The target is a DUF3253 domain-containing protein.

Target sequence: MDPVETAIFDLLAKLPAGKSVSPEEVARALDATGWRRELGKVRAVAIGLARSGRLVILRHGKPADPDDFKGVWRMRLPQPDGAA

Starting minibinder sequence: MEREIEEVKRRLREVIRRLEEARRRYAGHITPEFLDFHTRVKFYLSMFTYVTARALEAGNFEQVRELIRQGEEYARAAEERLERIERELRRAQ

Predicted structure:
């Protein structure tokens, strides 16, 4: 498993149900002092996970299109949407 | 709690096995939508397996309970979709 994917899921597994994490929280888990350098990779990995249905990207608390979002975002585990 | 996790995993593995069987049996009728579904179920099973194990290790039982609920709903939906796919493939023969 990719180290960034691991960091995302490890953080989410430790959170209360339904809570999200920020890209900064993931980046800091990867490199506490150089975390800014990790932000681009975190975003890229999160998009890939969301495209495959393993993650939900959030904007203003709502699911966002992983192919078209800007600004402040968070990520959480997927929730059932009524279709596999 | 661990029994419920294993049951969700078993259900999803069975969906995957039946999709693989259908892919072999009905090769001329397989669509991109079929392949996408097969891939998505495999990815979901992998994520579910990892995250439930880590949540259990952390003692995060409320998260585990929620993951089981979500997994059961996902498995039910996947089973229903698989059954529709299988019926469609049998009729296309």

All structures and binding effects described here are computed, not measured.

## Candidate 1: Q63I

Binder Gln63, on helix 3, hydrogen-bonds to the backbone of target Leu12 and rests against target Ala17. All told, the Q63I variant is predicted to bind far more weakly than the starting design, which remains the running best. The variant cannot be placed reliably on the target. Isoleucine has no side-chain amide, so losing the hydrogen bond is a likely cause.

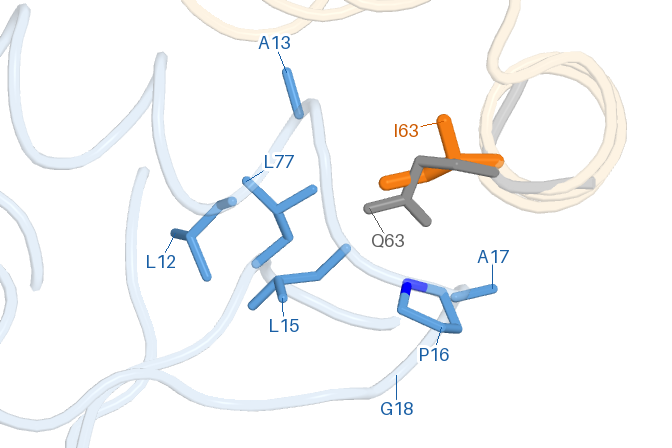
Q63I near target Leu12 and Ala17, with the old side chain gray, the new one orange and target residues blue. Throughout, dashed lines are the polar contacts of just the one model drawn; some don't hold up in repeat predictions, and the text doesn't count them.

## Candidate 2: Y50K+E73D

Binder Tyr50, on helix 2, lies against target Met1 and Phe9 and hydrogen-bonds to Asp10, while binder Glu73, on helix 3, meets target Pro80. Predicted binding strength for Y50K+E73D is far lower than for the running best. No dependable pose emerges. Lysine lacks the aromatic ring and aspartate has less reach than glutamate, so either substitution could be responsible.

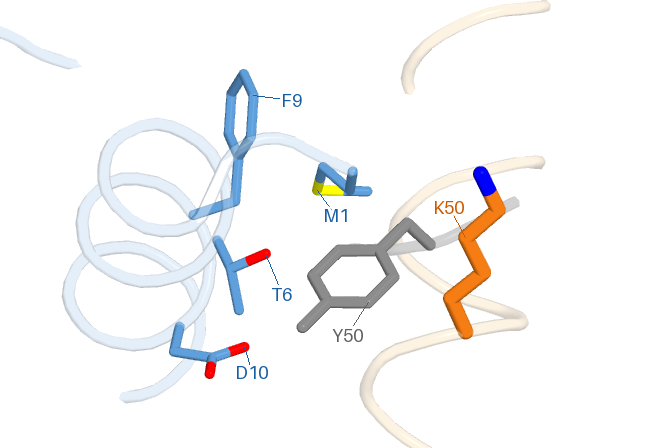
Y50K beside target Met1, Thr6, Phe9 and Asp10.

## Candidate 3: E62F+Q70T

On binder helix 3, Glu62 grazes target Ala17, and Gln70 leans on target Gln79 and Pro80. For E62F+Q70T, computed affinity falls sharply relative to the running best. The bound arrangement is uncertain. Short, branched threonine may not reach as glutamine does, but its effect cannot be separated from the phenylalanine's.

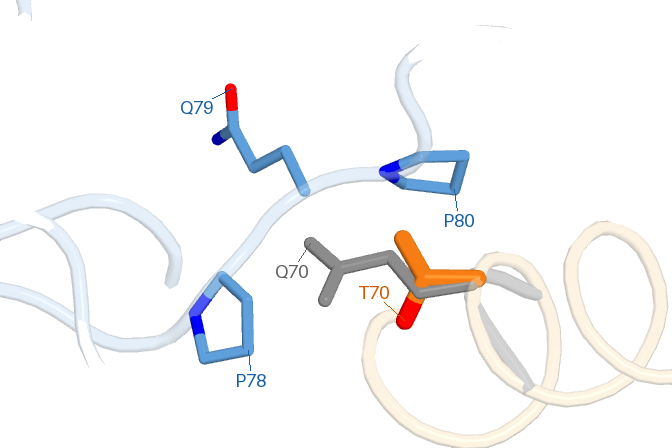
Q70T, laid onto the earlier design's pose, near target Pro78, Gln79 and Pro80.

## Candidate 4: Y44Q

Binder Tyr44, on helix 2, only brushes target Pro78. With Y44Q, the binder is predicted to underperform the running best by a wide margin. It has no trustworthy placement, and so light an original contact does not explain so large a loss.

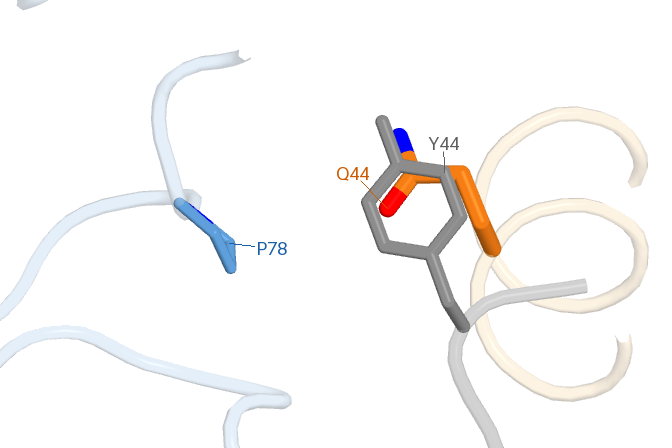
Y44Q next to target Pro78.

## Candidate 5: A55I

Binder Ala55, on helix 2, sets its methyl group against Ala13 in a target helix. The predicted consequence of A55I is greatly weakened binding. The new contacts cannot be read with confidence, but bulky isoleucine probably does not fit where the helices approach closely.

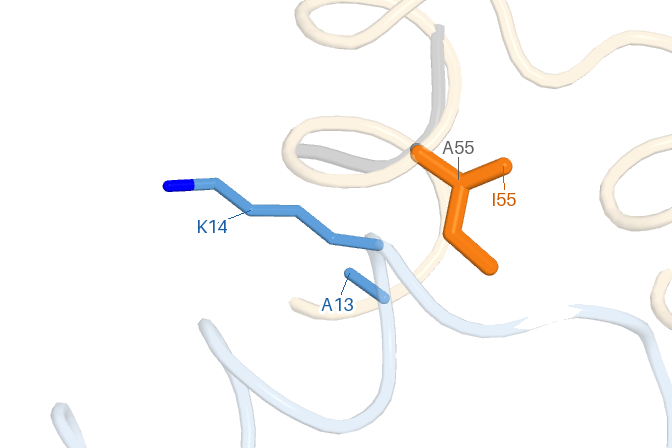
A55I, laid onto the earlier design's pose, beside target Ala13 and Lys14.

## Candidate 6: F43G

Binder Phe43, on helix 2, presses against target Ser52 and Arg54. For F43G, we'd expect binding to be far stronger than the running best's, and the substitution is carried forward.

Glycine only skims target Ser52, Gly53 and Arg54, but contacts appear elsewhere: binder Thr39, Met47 and Gln63 reach target Ser52, Leu77 and Pro16, respectively. Hydrogen bonds from binder Arg40 and Asn60 to the backbones of target Arg51 and Leu15 are lost. Removing the ring may let the helix settle more comfortably, which suggests that a side chain can touch the target and still be in the way.

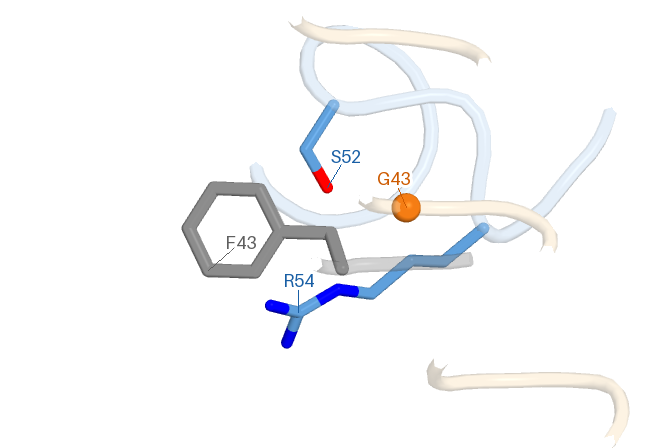
F43G opposite target Ser52 and Arg54.

## Candidate 7: A77L

Binder Ala77, on helix 3, now makes only glancing contact with target Pro80 and Ala83. All told, the A77L variant is predicted to bind more strongly, and it becomes the running best. Leucine nestles against both residues, probably filling nonpolar space that alanine leaves open.

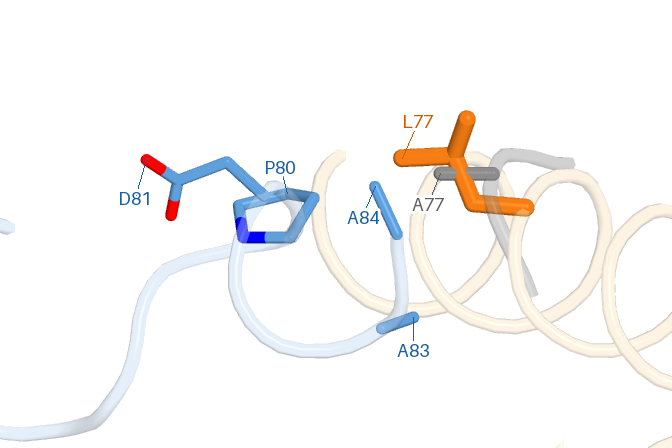
A77L near target Pro80, Ala83 and Ala84.

## Candidate 8: G43A+L77Q

Binder Gly43 skims target Ser52 through Arg54, and binder Leu77 covers target Pro80 and Ala83. Modelled binding strength for G43A+L77Q seems lower than for the running best. Alanine meets target Arg54, glutamine scarcely reaches target Pro80, and binder Thr39 and Met47 lose the contacts they gained with glycine. Crowding at one site, poorer nonpolar packing at the other, or both could account for this.

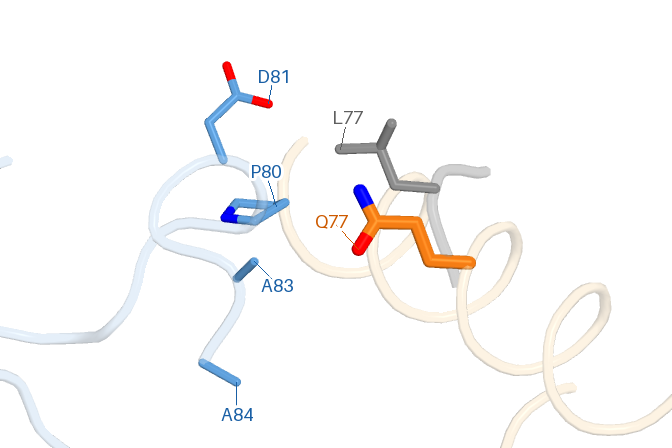
L77Q near target Pro80, Ala83 and Ala84.

## Candidate 9: G43Q+N60Y

Binder Gly43 lies lightly over target Ser52 through Arg54, while Asn60, in a binder loop, hydrogen-bonds to the backbones of target Ala13 and Lys14. For G43Q+N60Y, predicted affinity falls steeply relative to the running best.

Tyrosine rests on target Lys14 without either hydrogen bond. Glutamine contacts target Ser52 and Arg54, while binder Thr39 and Arg40 lose touch with target Ser52 and Gly53. Both lost bonds and added bulk plausibly contribute.

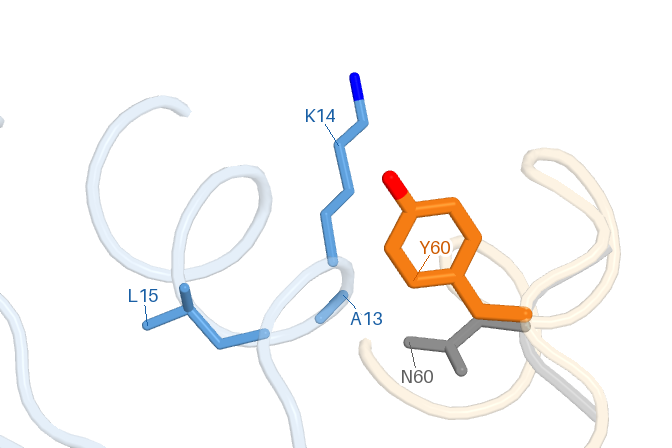
N60Y beside target Ala13, Lys14 and Leu15.

## Candidate 10: M47L

Binder Met47, on helix 2, extends among target Phe9, Arg54, Leu77 and Pro78. With M47L, the binder is expected to underperform the running best. The new leucine misses target Leu77, and binder Thr39 and Arg40 part from target Ser52 and Gly53. Methionine's longer, flexible chain seems to follow this surface better than a branched one.

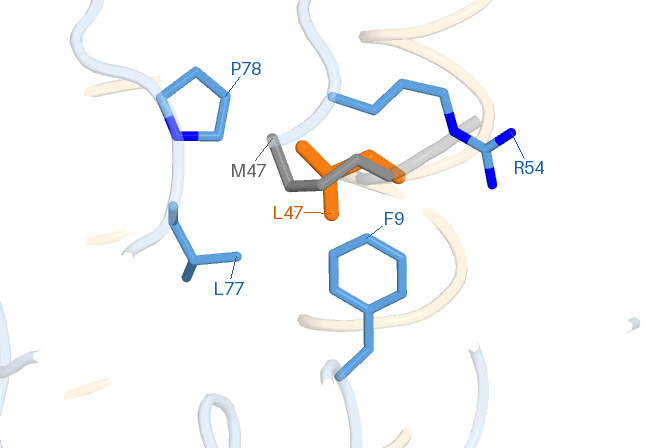
M47L among target Phe9, Arg54, Leu77 and Pro78.

## Candidate 11: V51M

Binder Val51, on helix 2, occupies a hydrophobic patch formed by target Phe9, Ala13 and Leu77. The computed consequence of V51M is weakened binding. Methionine keeps these partners and adds target Leu12, but binder Met47 loses target Phe9 and binder Arg40 loses target Gly53. The larger side chain may gain its contact at its neighbors' expense.

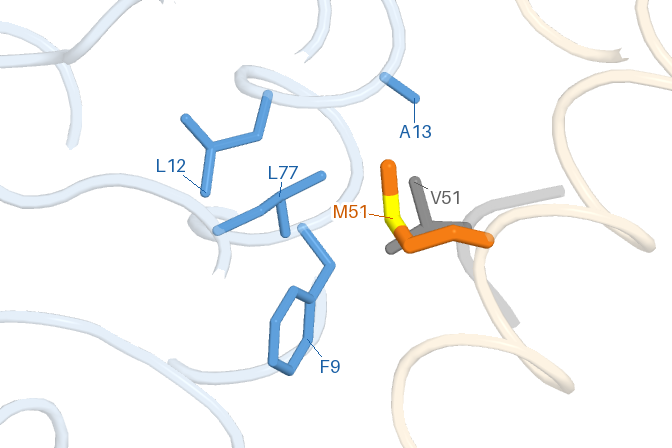
V51M against target Phe9, Leu12, Ala13 and Leu77.

## Candidate 12: R40P+Y44P

On helix 2 of the running best, Arg40 contacts target Gly53 and Tyr44 sits against target Pro78. For R40P+Y44P, we'd expect binding to be weaker than the running best's.

Binder Pro40 has no lasting contact, and Pro44 just grazes target Gly53. Elsewhere, binder Tyr74 gains a hydrogen bond to the backbone of target Gln79, but some packing against target Phe9 and Ala83 disappears. Proline lacks the backbone NH that a helix uses, so the pair may distort helix 2.

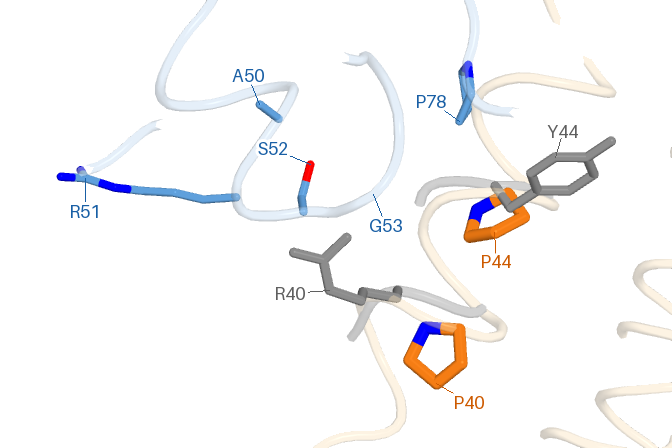
R40P+Y44P near target Ser52, Gly53 and Pro78.

## Candidate 13: R40P

Here binder Arg40, which meets target Gly53, is replaced alone. All told, the R40P variant is predicted to bind more weakly than the running best. Proline keeps only a faint contact with that glycine. This substitution is therefore costly even with binder Tyr44 intact, perhaps through shorter reach or helix strain.

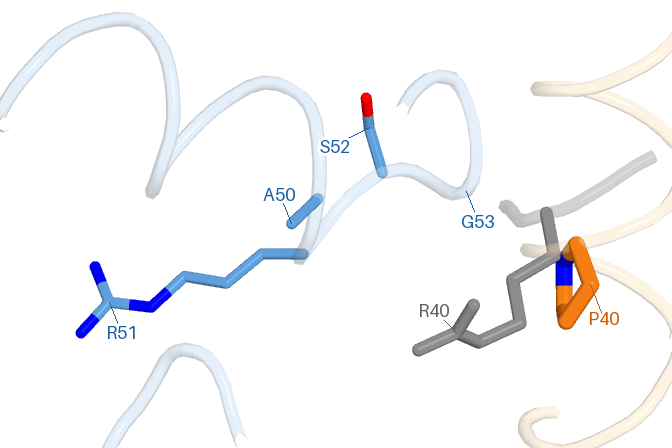
R40P near target Arg51, Ser52 and Gly53.

## Candidate 14: A58I+L77I

Binder Ala58, on helix 2, has no consistent target partner, while binder Leu77 lies on target Pro80 and Ala83. Predicted binding strength for A58I+L77I is higher than for the running best, so both substitutions are kept.

Binder Ile58 reaches target Ala13 and Lys14, binder Ile77 adds target Ala84, and binder Arg54 now packs against target Asp10 and Ala13. Broader nonpolar coverage is the likely benefit, though neither substitution can be credited alone.

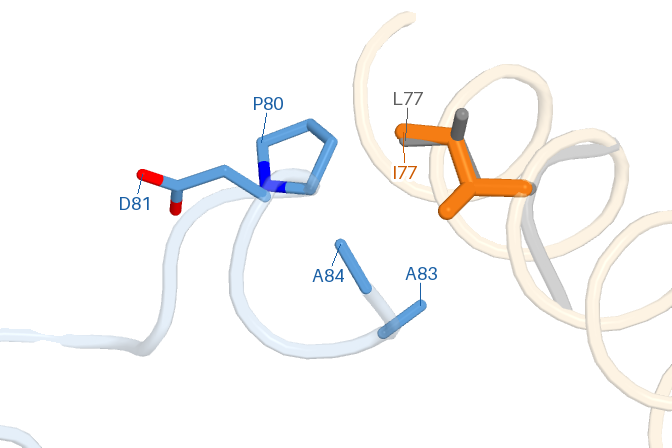
L77I beside target Pro80, Ala83 and Ala84.

## Candidate 15: Y74I

Binder Tyr74, on helix 3, contacts target Pro80 and Ala83. For Y74I, computed affinity stays about level, and the running best is unchanged. Isoleucine retains only Pro80. Binder Ile77 also loses target Pro80 and Ala83, and binder Arg81 loses its hydrogen bond to the latter's backbone. The contacts do not explain why these losses are tolerated.

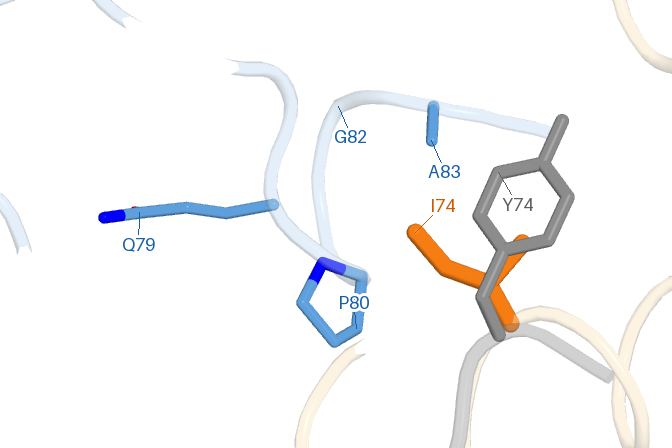
Y74I near target Gln79, Pro80 and Ala83.

## Candidate 16: G43E+S46Y

On binder helix 2, Gly43 skirts target Ser52 through Arg54, and Ser46 brushes that same arginine. With G43E+S46Y, the binder is predicted to underperform the running best.

Glutamate forms a hydrogen bond to target Ser52 and a salt bridge with target Arg54, while tyrosine meets target Met1 and Arg54. However, binder Thr39 and Arg40 lose target Ser52 and Gly53. The added bulk may hold the helix away, outweighing attractive local chemistry.

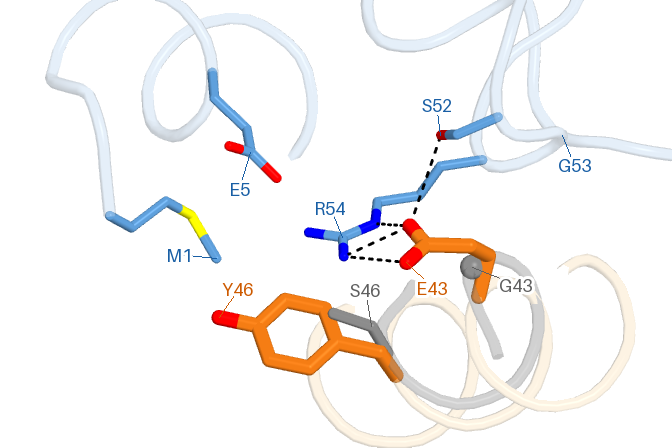
G43E+S46Y beside target Met1, Ser52 and Arg54.

## Candidate 17: I58Y

Binder Ile58 rests on target Ala13 and Lys14. The predicted consequence of I58Y is roughly preserved binding, and isoleucine stays. Tyrosine covers the same residues, although binder Arg54 loses its packing against target Asp10 and Ala13. This site appears to accept either a branched or an aromatic side chain.

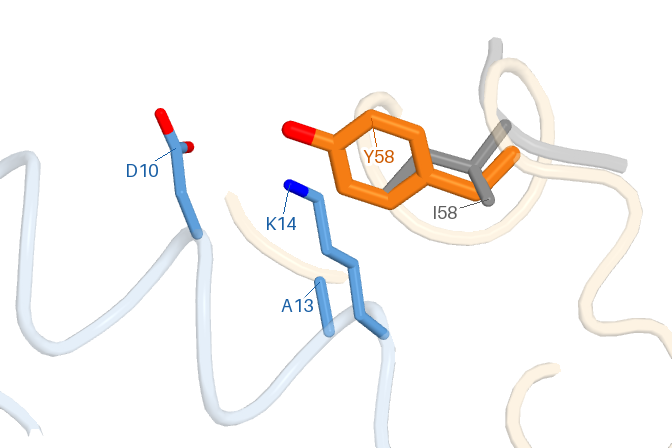
I58Y beside target Asp10, Ala13 and Lys14.

## Candidate 18: R23E

Binder Arg23, on helix 1, makes no persistent contact with the target. For R23E, we'd expect binding to be on par with the running best's, and the substitution is not kept. Glutamate also finds no target partner, so the charge reversal is probably too remote to matter.

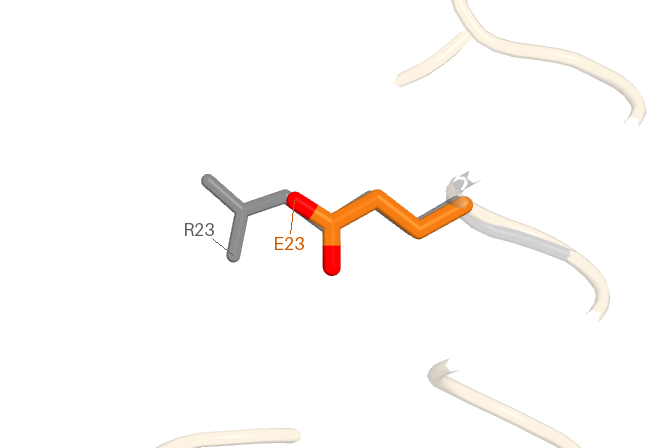
R23E, with no target residue close enough to be drawn.

## Candidate 19: R40K

Binder Arg40 lies against Gly53 in a target loop. All told, the R40K variant is predicted to bind about as well as the running best, which keeps its arginine. Lysine maintains the contact, suggesting that either long, positively charged side chain serves here.

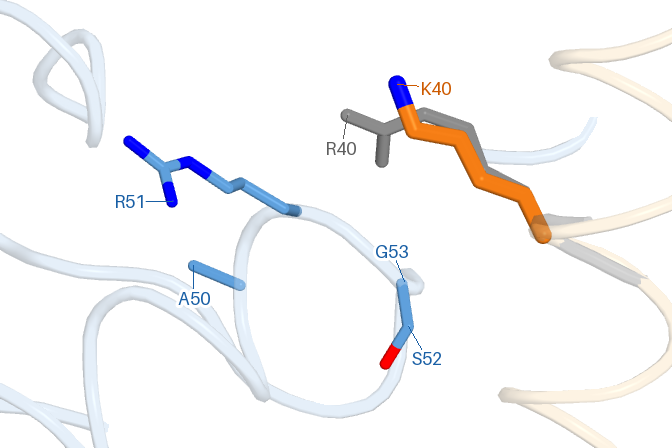
R40K near target Arg51, Ser52 and Gly53.

## The resulting design

The best design overall is candidate 14, which carries F43G+A58I+A77I relative to the start. It is predicted to bind far more strongly than the starting design, and its interface is modelled with confidence.

Final sequence: MEREIEEVKRRLREVIRRLEEARRRYAGHITPEFLDFHTRVKGYLSMFTYVTARALEIGNFEQVRELIRQGEEYARIAEERLERIERELRRAQ

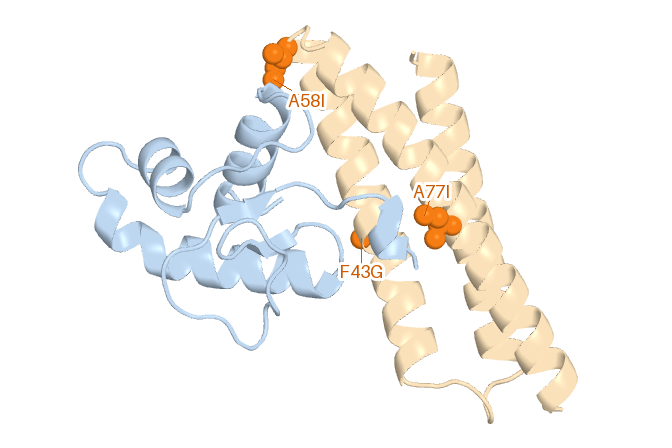
The final complex, with the target pale blue, the binder pale orange and side chains that differ from the start as orange spheres.

## What the target wants from a binder

The predictions favor a fitted hydrophobic center on binder helix 2. Flexible Met47, compact Val51 and aromatic Tyr50 gather around target Phe9, while binder Tyr50 and Arg54 offer target Asp10 a hydrogen bond and a salt bridge. Nearby, the amides of binder Asn60 and Gln63 suit the target backbone between Leu12 and Ala17.

Small residues are favored where the binder approaches closely, namely glycine at position 43 and alanine at 55. Larger nonpolar side chains suit binder position 77, over target Pro80 and Ala83, and possibly 58. Binder Tyr44 is worth keeping, and position 40 accepts arginine or lysine.

The predictions argue against proline in helix 2, replacing the backbone-binding amides, and bulk that gains a local contact while displacing its neighbors.